# Side-chain edits in a minibinder against a cytochrome c oxidase assembly factor 1 homolog

The target is the cytochrome c oxidase assembly factor 1 homolog from Scleractinia.

Target sequence: MYRVPRSQLLNTMFKANFLKKAAISGAVLSIAGAAFFHHKIQANIASQHYYKASVQLLRDHQLASNTLGEPLRFTYMNLSRKDIMINRDIAQVVIPVRGSKAKGNLYSFATRTEDNQWLLERVELDVNQGQQRIKIWPEN

Starting binder sequence: SEENRRDLRPARRQLGALRAFLRFNKRVLASLERELRAAEARGPAAAKEIRRAKREIRIVRSLIRGLKRGIALTIRIINTVENQ

Modelled complex:
């Protein structure tokens, strides 16, 4: 007759349940950590002068704002885009924007001055995946 | 940001954790699928066990999807920072 000691069976069951709970809890925490890290990077870029100035220029641009339709909502950037480049000397970002009538991408290009300040060089809005391109900054 | 470019160690540690828990949850899923098949072979008498196993499988499959998305996102972030 084949028997397993009761104490050994209970210890095995506790270990199996603990490992399952650990796997699930660890997965939840790891996913939350990845989402938090992504949010922090997006918030850091969104706090920069070149980002804030570009958004404000779009909000103040009557033709562009009317084309998208107010209210405007800015969403997380797709950081895998090849045309996004941020280093010590330049910032080139693509800011997704959604309006009530259309959506677009706000292209922003800035350079770092000798005083270690950002100088906004160019802002353009691409509406509906290239159907219309609007120069926001400089105005001319 | 310059600060983000200089310190990729937290992102790489997070990537390692995501990958480890993906492997771990795949093993848990396989174990749950075996439990479900065994309960189904016992028929209607195991109805409670079948429902429990199915519920747990749905949870773990959802976590596996989240882990895969988290891995892809973290890789994109690391690549963006390294190439800048």
């Amino acid at each position: 007759m084949y028997r397993v000691p009761r104490s050994q069976l209970l210890n095995t069951m506790f270990k199996a349940n603990f490992l399952k709970k650990a796997a699930i809890s660890g997965a939840v925490l790891s996913i939350a950590g990845a989402a938090f890290f992504h949010h922090k990077i997006q918030a850091n870029i969104a706090s920069q002068h070149y980002y804030k100035a570009s958004v404000q220029l779009l909000r103040d641009h009557q033709l562009a704002s009317n084309t998208l339709g107010e209210p405007l909502r800015f969403t997380y950037m797709n950081l895998s885009r090849k045309d996004i480049m941020i280093n010590r000397d330049i910032a080139q970002v693509v800011i997704p924007v959604r309006g009530s009538k259309a959506k677009g991408n706000l292209y922003s290009f800035a350079t770092r001055t000798e005083d270690n300040q950002w100088l906004l060089e160019r802002v353009e809005l691409d509406v509906n995946q290239g159907q219309q391109r609007i120069k926001i900054w400089p105005e001319n | 940001s310059e600060e983000n470019r200089r310190d990729l160690r937290p992102a790489r540690r997070q990537l390692g954790a995501l990958r480890a828990f993906l492997r771990f949850n795949k093993r848990v899923l396989a174990s749950l699928e075996r439990e479900l098949r065994a309960a189904e072979a016992r028929g209607p008498a195991a109805a409670k066990e079948i429902r429990r196993a199915k519920r747990e499988i749905r949870i773990v499959r959802s976590l596996i999807r989240g882990l895969k998305r988290g891995i892809a996102l973290t890789i994109r972030i690391i690549n963006t920072v390294e190439n800048q």

All structures and binding outcomes here are computed predictions, not measurements.

## Step 1: L18H

Binder L18, in helix 1, rests against target S30. In our computational screen, L18H is predicted to weaken binding relative to the parent, the best design so far. The variant has no reliable bound arrangement; histidine may be too polar or rigid here. The starting design remains the parent.

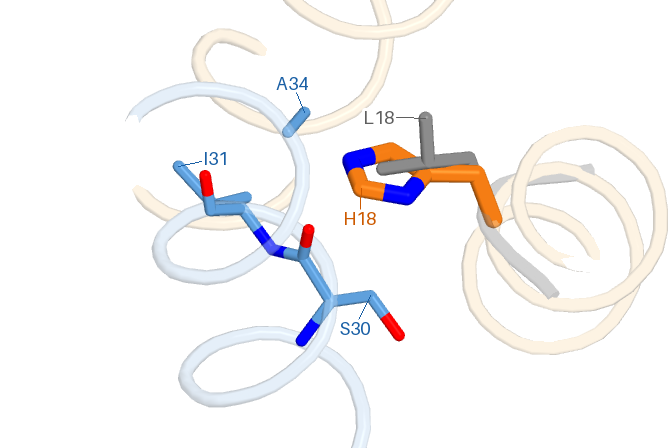
L18H overlaid on the parent's pose, with the old side chain gray, the new one orange, and target S30, I31 and A34 blue. Dashes in these pictures mark polar contacts in a single prediction; some don't hold up in repeat predictions, and the text doesn't count them.

## Step 2: L67W

Binder L67, in helix 2, touches target A27 and I31. The prediction for L67W: a worse binder. Its placement is uncertain, but the large indole ring plausibly crowds the target helix. L67 stays.

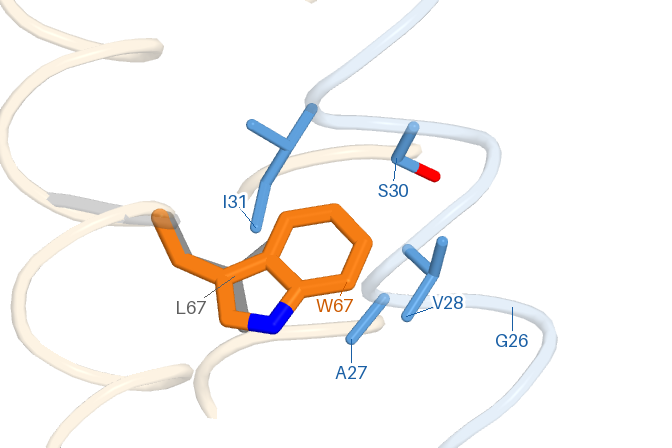
L67W overlaid on the parent's pose, near target A27, S30 and I31.

## Step 3: L18K

Lysine now replaces the binder leucine beside target S30. Put simply, L18K is expected to make the binder stick less tightly. No dependable complex emerges, perhaps because burying a charge is costly. The edit is dropped.

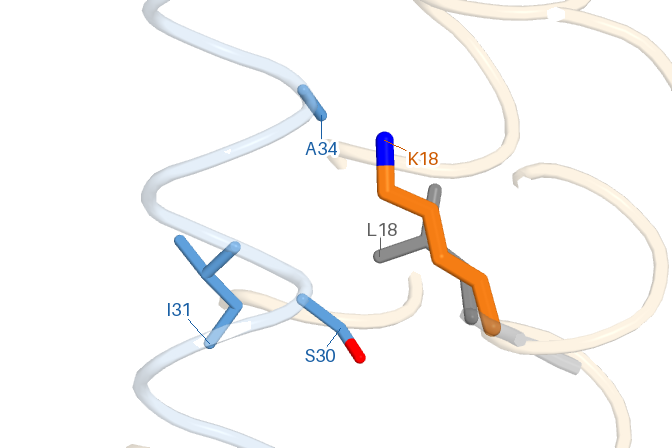
L18K superimposed on the parent's pose, with target S30, I31 and A34.

## Step 4: N25D

Binder N25, in helix 1, lies against target A23 and hydrogen-bonds to its backbone. For the modelled complex, N25D is an affinity-reducing change. The new contacts are unresolved. Aspartate has asparagine's shape but cannot donate a hydrogen bond to a backbone carbonyl, which may explain the loss. N25 stays.

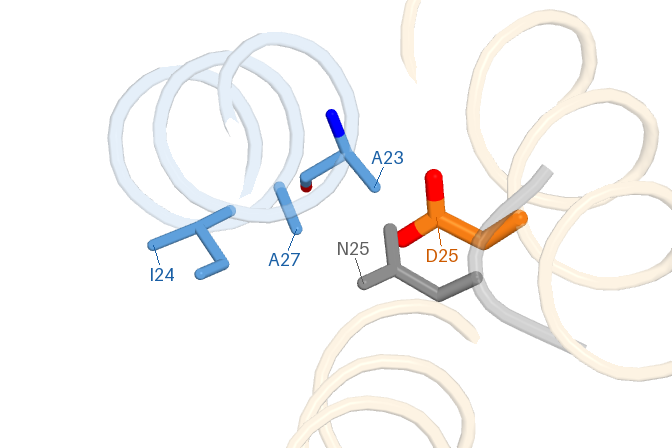
N25D beside target A23, I24 and A27.

## Step 5: N25S

Serine replaces the same binder amide at target A23. The N25S mutant is predicted to bind less avidly than the parent. It cannot be placed with confidence. Serine can donate a hydrogen bond but probably lacks the reach, and the parent is unchanged.

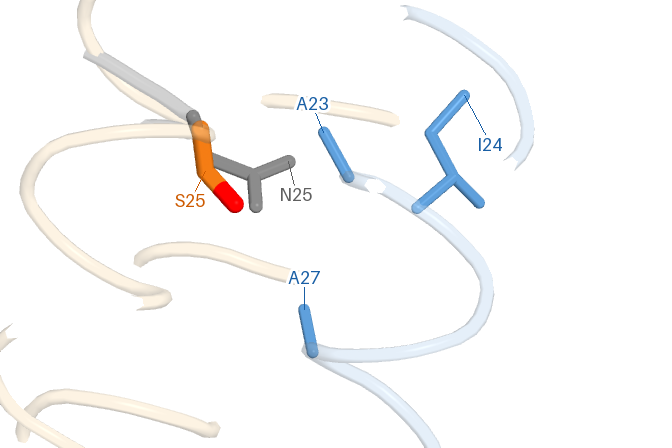
N25S laid onto the parent's pose, with target A23, I24 and A27.

## Step 6: L18Y

Tyrosine takes the place of the binder leucine contacting target S30. Our computational screen predicts that L18Y weakens binding, so leucine stays. The bound geometry is again uncertain. Together, histidine, lysine and tyrosine suggest that this site prefers a nonpolar side chain of moderate size.

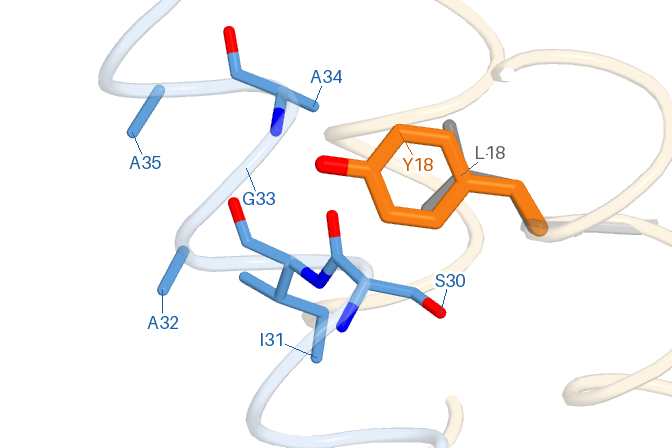
L18Y overlaid on the parent's pose, alongside target S30 through A35.

## Step 7: F21V

Binder F21, in helix 1, covers target A23 and G26. F21V: a worse binder, by prediction. No trustworthy arrangement results, though short, branched valine may leave a gap over these small residues. The edit is not kept.

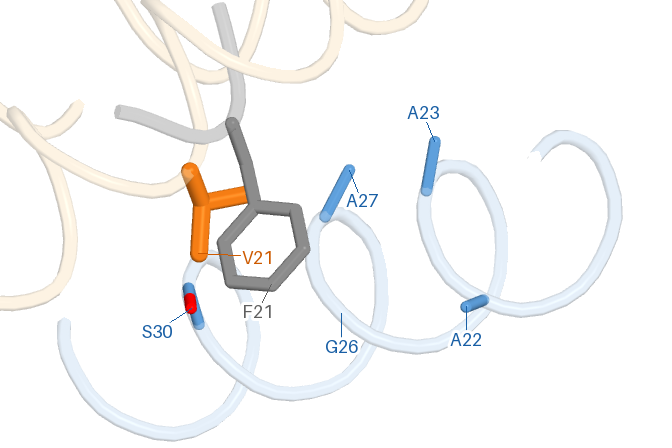
F21V facing target A23, G26, A27 and S30.

## Step 8: F21N

An amide replaces the binder ring over target A23 and G26. Put simply, F21N is predicted to make the binder stick more tightly. N21 sits against target G26 and A27 and hydrogen-bonds to the G26 backbone, while binder E35 gains a salt bridge to target K20. Glycine leaves its backbone accessible, which likely rewards a well-placed polar group. This variant becomes the parent.

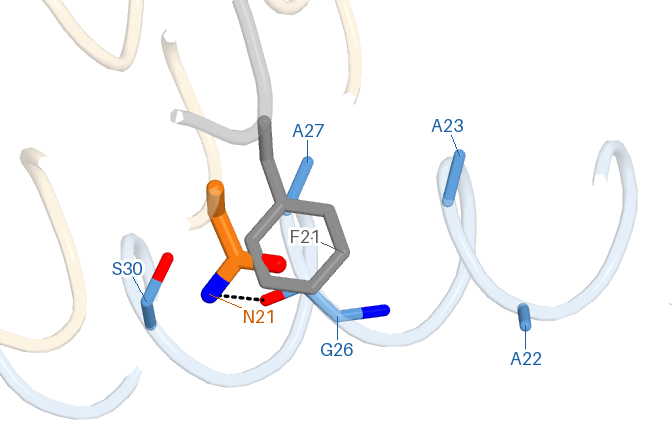
F21N with target A23, G26, A27 and S30.

## Step 9: N21L

Binder N21 touches target A27 and bonds to the backbone of target G26. In the modelled complex, N21L is a strongly affinity-reducing change. No convincing binding mode appears. Leucine is close to asparagine in size, so the missing amide is the likely cause. N21 stays.

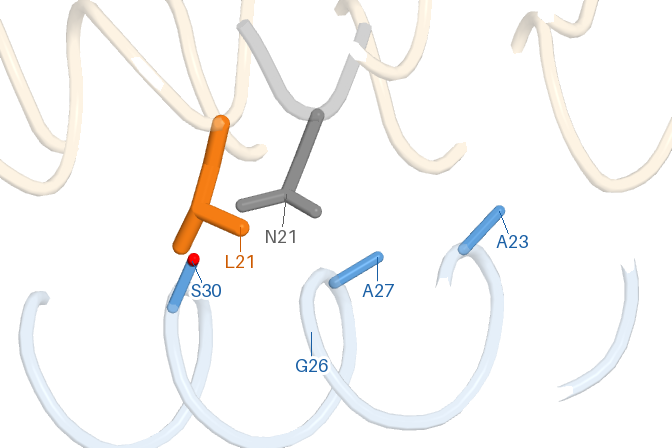
N21L opposite target A23, G26, A27 and S30.

## Step 10: A17M

Binder A17, in helix 1, only grazes target S30. The A17M mutant is expected to bind about as well as the parent. Methionine finds no lasting contact with the target, suggesting that its extra length goes unused. Alanine is retained.

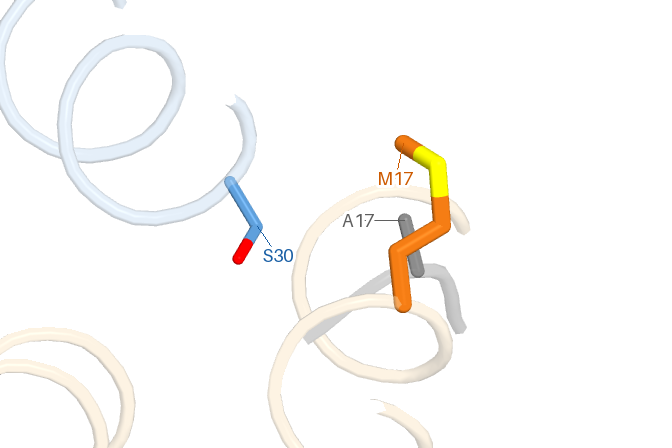
A17M near target S30.

## Step 11: E56I

Binder E56, in helix 2, forms a salt bridge with target K20. In our screen, E56I is predicted to weaken binding. Isoleucine makes no persistent target contact, and binder N21 loses its hydrogen bond to target G26. The charge pair may help hold the helices in register. E56 stays.

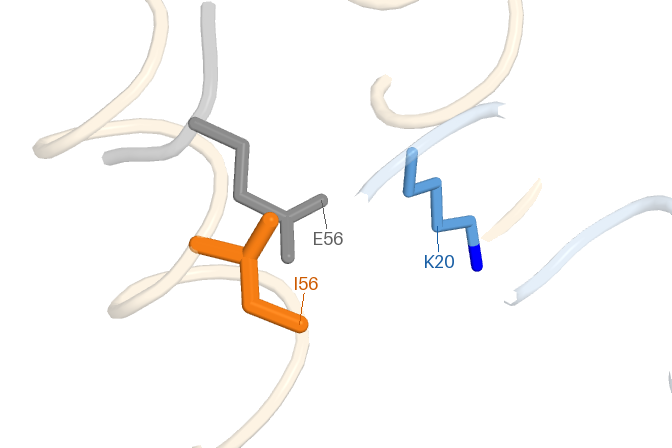
E56I beside target K20.

## Step 12: R76T

Binder R76, late in helix 2, leans on S80 in a target loop. The computed verdict on R76T: a better binder. T76 touches target L79 as well as S80. Elsewhere, binder N21 adds a hydrogen bond to target S30, and binder I59 meets target I24. Compact threonine may let the binder settle closer. The edit joins F21N in the new parent.

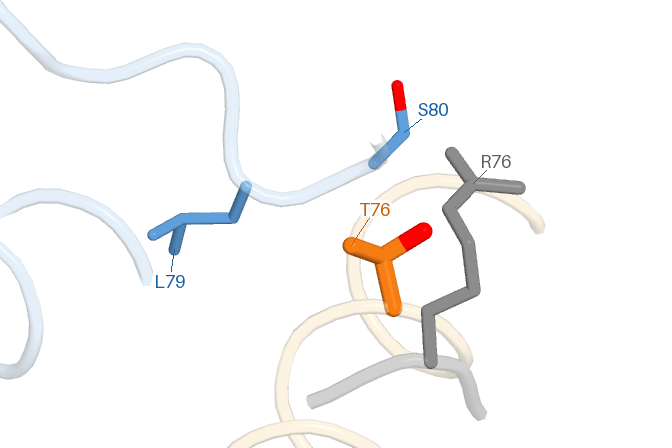
R76T with target L79 and S80.

## Step 13: N21F

Binder N21 now hydrogen-bonds to target S30 and the G26 backbone, and this edit restores the starting ring. Put simply, N21F is predicted to make the binder stick far less tightly.

F21 contacts target A23, G26 and A27 without those bonds. Binder A11, V28 and V60 gain contacts, but binder Q14 leaves target F37, and binder L32 and E35 disengage from target K20. The added packing apparently cannot repay these losses. N21 is kept.

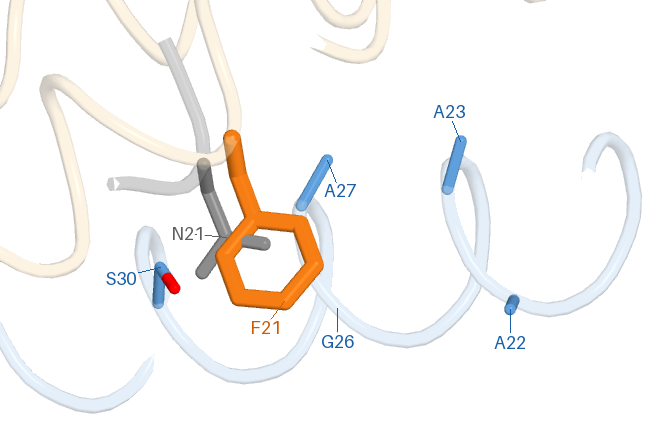
N21F against target A23, G26, A27 and S30.

## Step 14: N21S

Serine replaces the binder amide linking target G26 and S30. For the complex, N21S is computed to reduce affinity sharply. S21 bonds to the backbone of target A27 instead. Binder V28 gains contact with target K20, but binder E35 loses its salt bridge and binder I59 leaves target I24. Polarity alone seems insufficient without asparagine's reach and geometry. The parent stands.

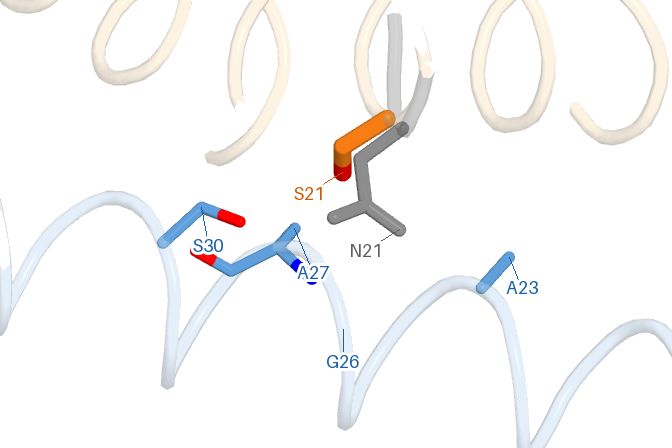
N21S near target A23, G26, A27 and S30.

## Step 15: Q14N

Binder Q14, in helix 1, hydrogen-bonds to the backbone of target S30 and touches target G33 and F37. The Q14N mutant is expected to bind far more avidly than the parent.

N14 keeps those interactions and also nestles against S30. Binder A11, L18 and T80 gain contacts with target F37, I31 and I41, respectively. Making the same bond with a shorter side chain probably draws the surfaces together. The edit is carried forward.

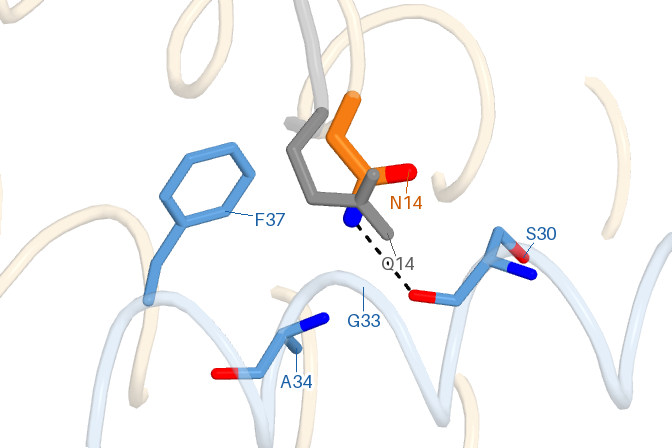
Q14N among target S30, G33, A34 and F37.

## Step 16: L32V

Binder L32, in helix 1, lies against target K20. Our screen predicts that L32V leaves binding essentially unchanged. Valine only brushes K20, so this packing seems to matter little, perhaps because nearby salt bridges contribute more. L32 is retained.

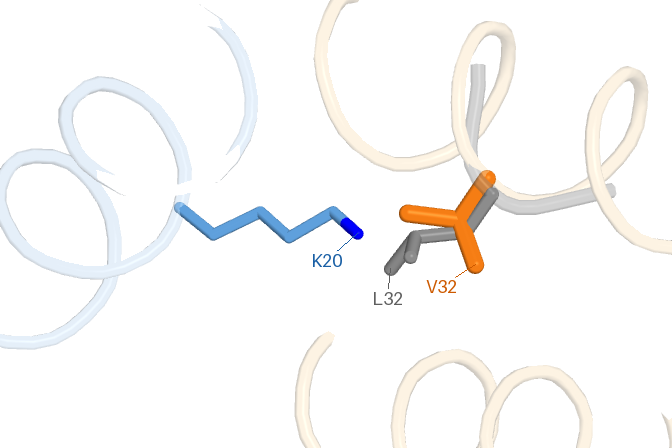
L32V next to target K20.

## What this target wants from a binder

The best design in the series is Q14N+F21N+R76T. It is predicted to bind far better than the start, and its interface is modelled with confidence.

Final binder sequence: SEENRRDLRPARRNLGALRANLRFNKRVLASLERELRAAEARGPAAAKEIRRAKREIRIVRSLIRGLKRGIALTITIINTVENQ

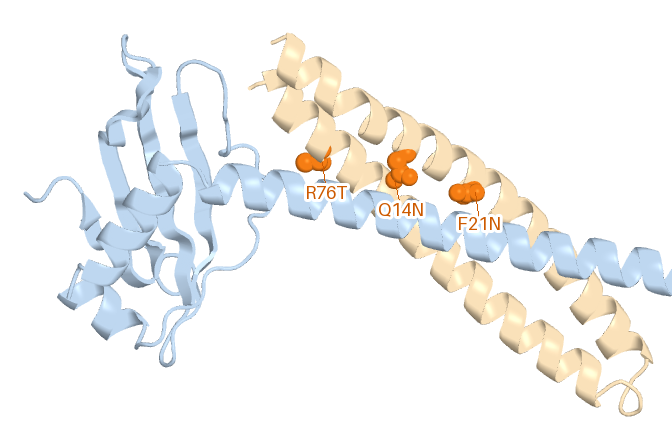
The whole final complex, with the target pale blue, the binder pale orange and the Q14N+F21N+R76T side chains as orange spheres.

The predictions favor asparagines at binder positions 14, 21 and 25, bonding to the target backbone at S30, G26 and A23, respectively. Small residues along this target helix appear to let short amides approach closely. The fit is specific: glutamine does worse at 14, serine or the tested hydrophobic residues at 21, and serine or aspartate at 25.

Around these bonds, the predictions favor leucine at binder positions 18 and 67, against target A27, S30 and I31. They argue against histidine, lysine or tyrosine at 18 and tryptophan at 67.

Toward the ends of the interface, they favor glutamate at binder position 56, which joins binder E35 in pairing with target K20, and compact threonine over arginine at 76, against target L79 and S80. Binder positions 17 and 32 appear to matter less, though each is tested with only one edit.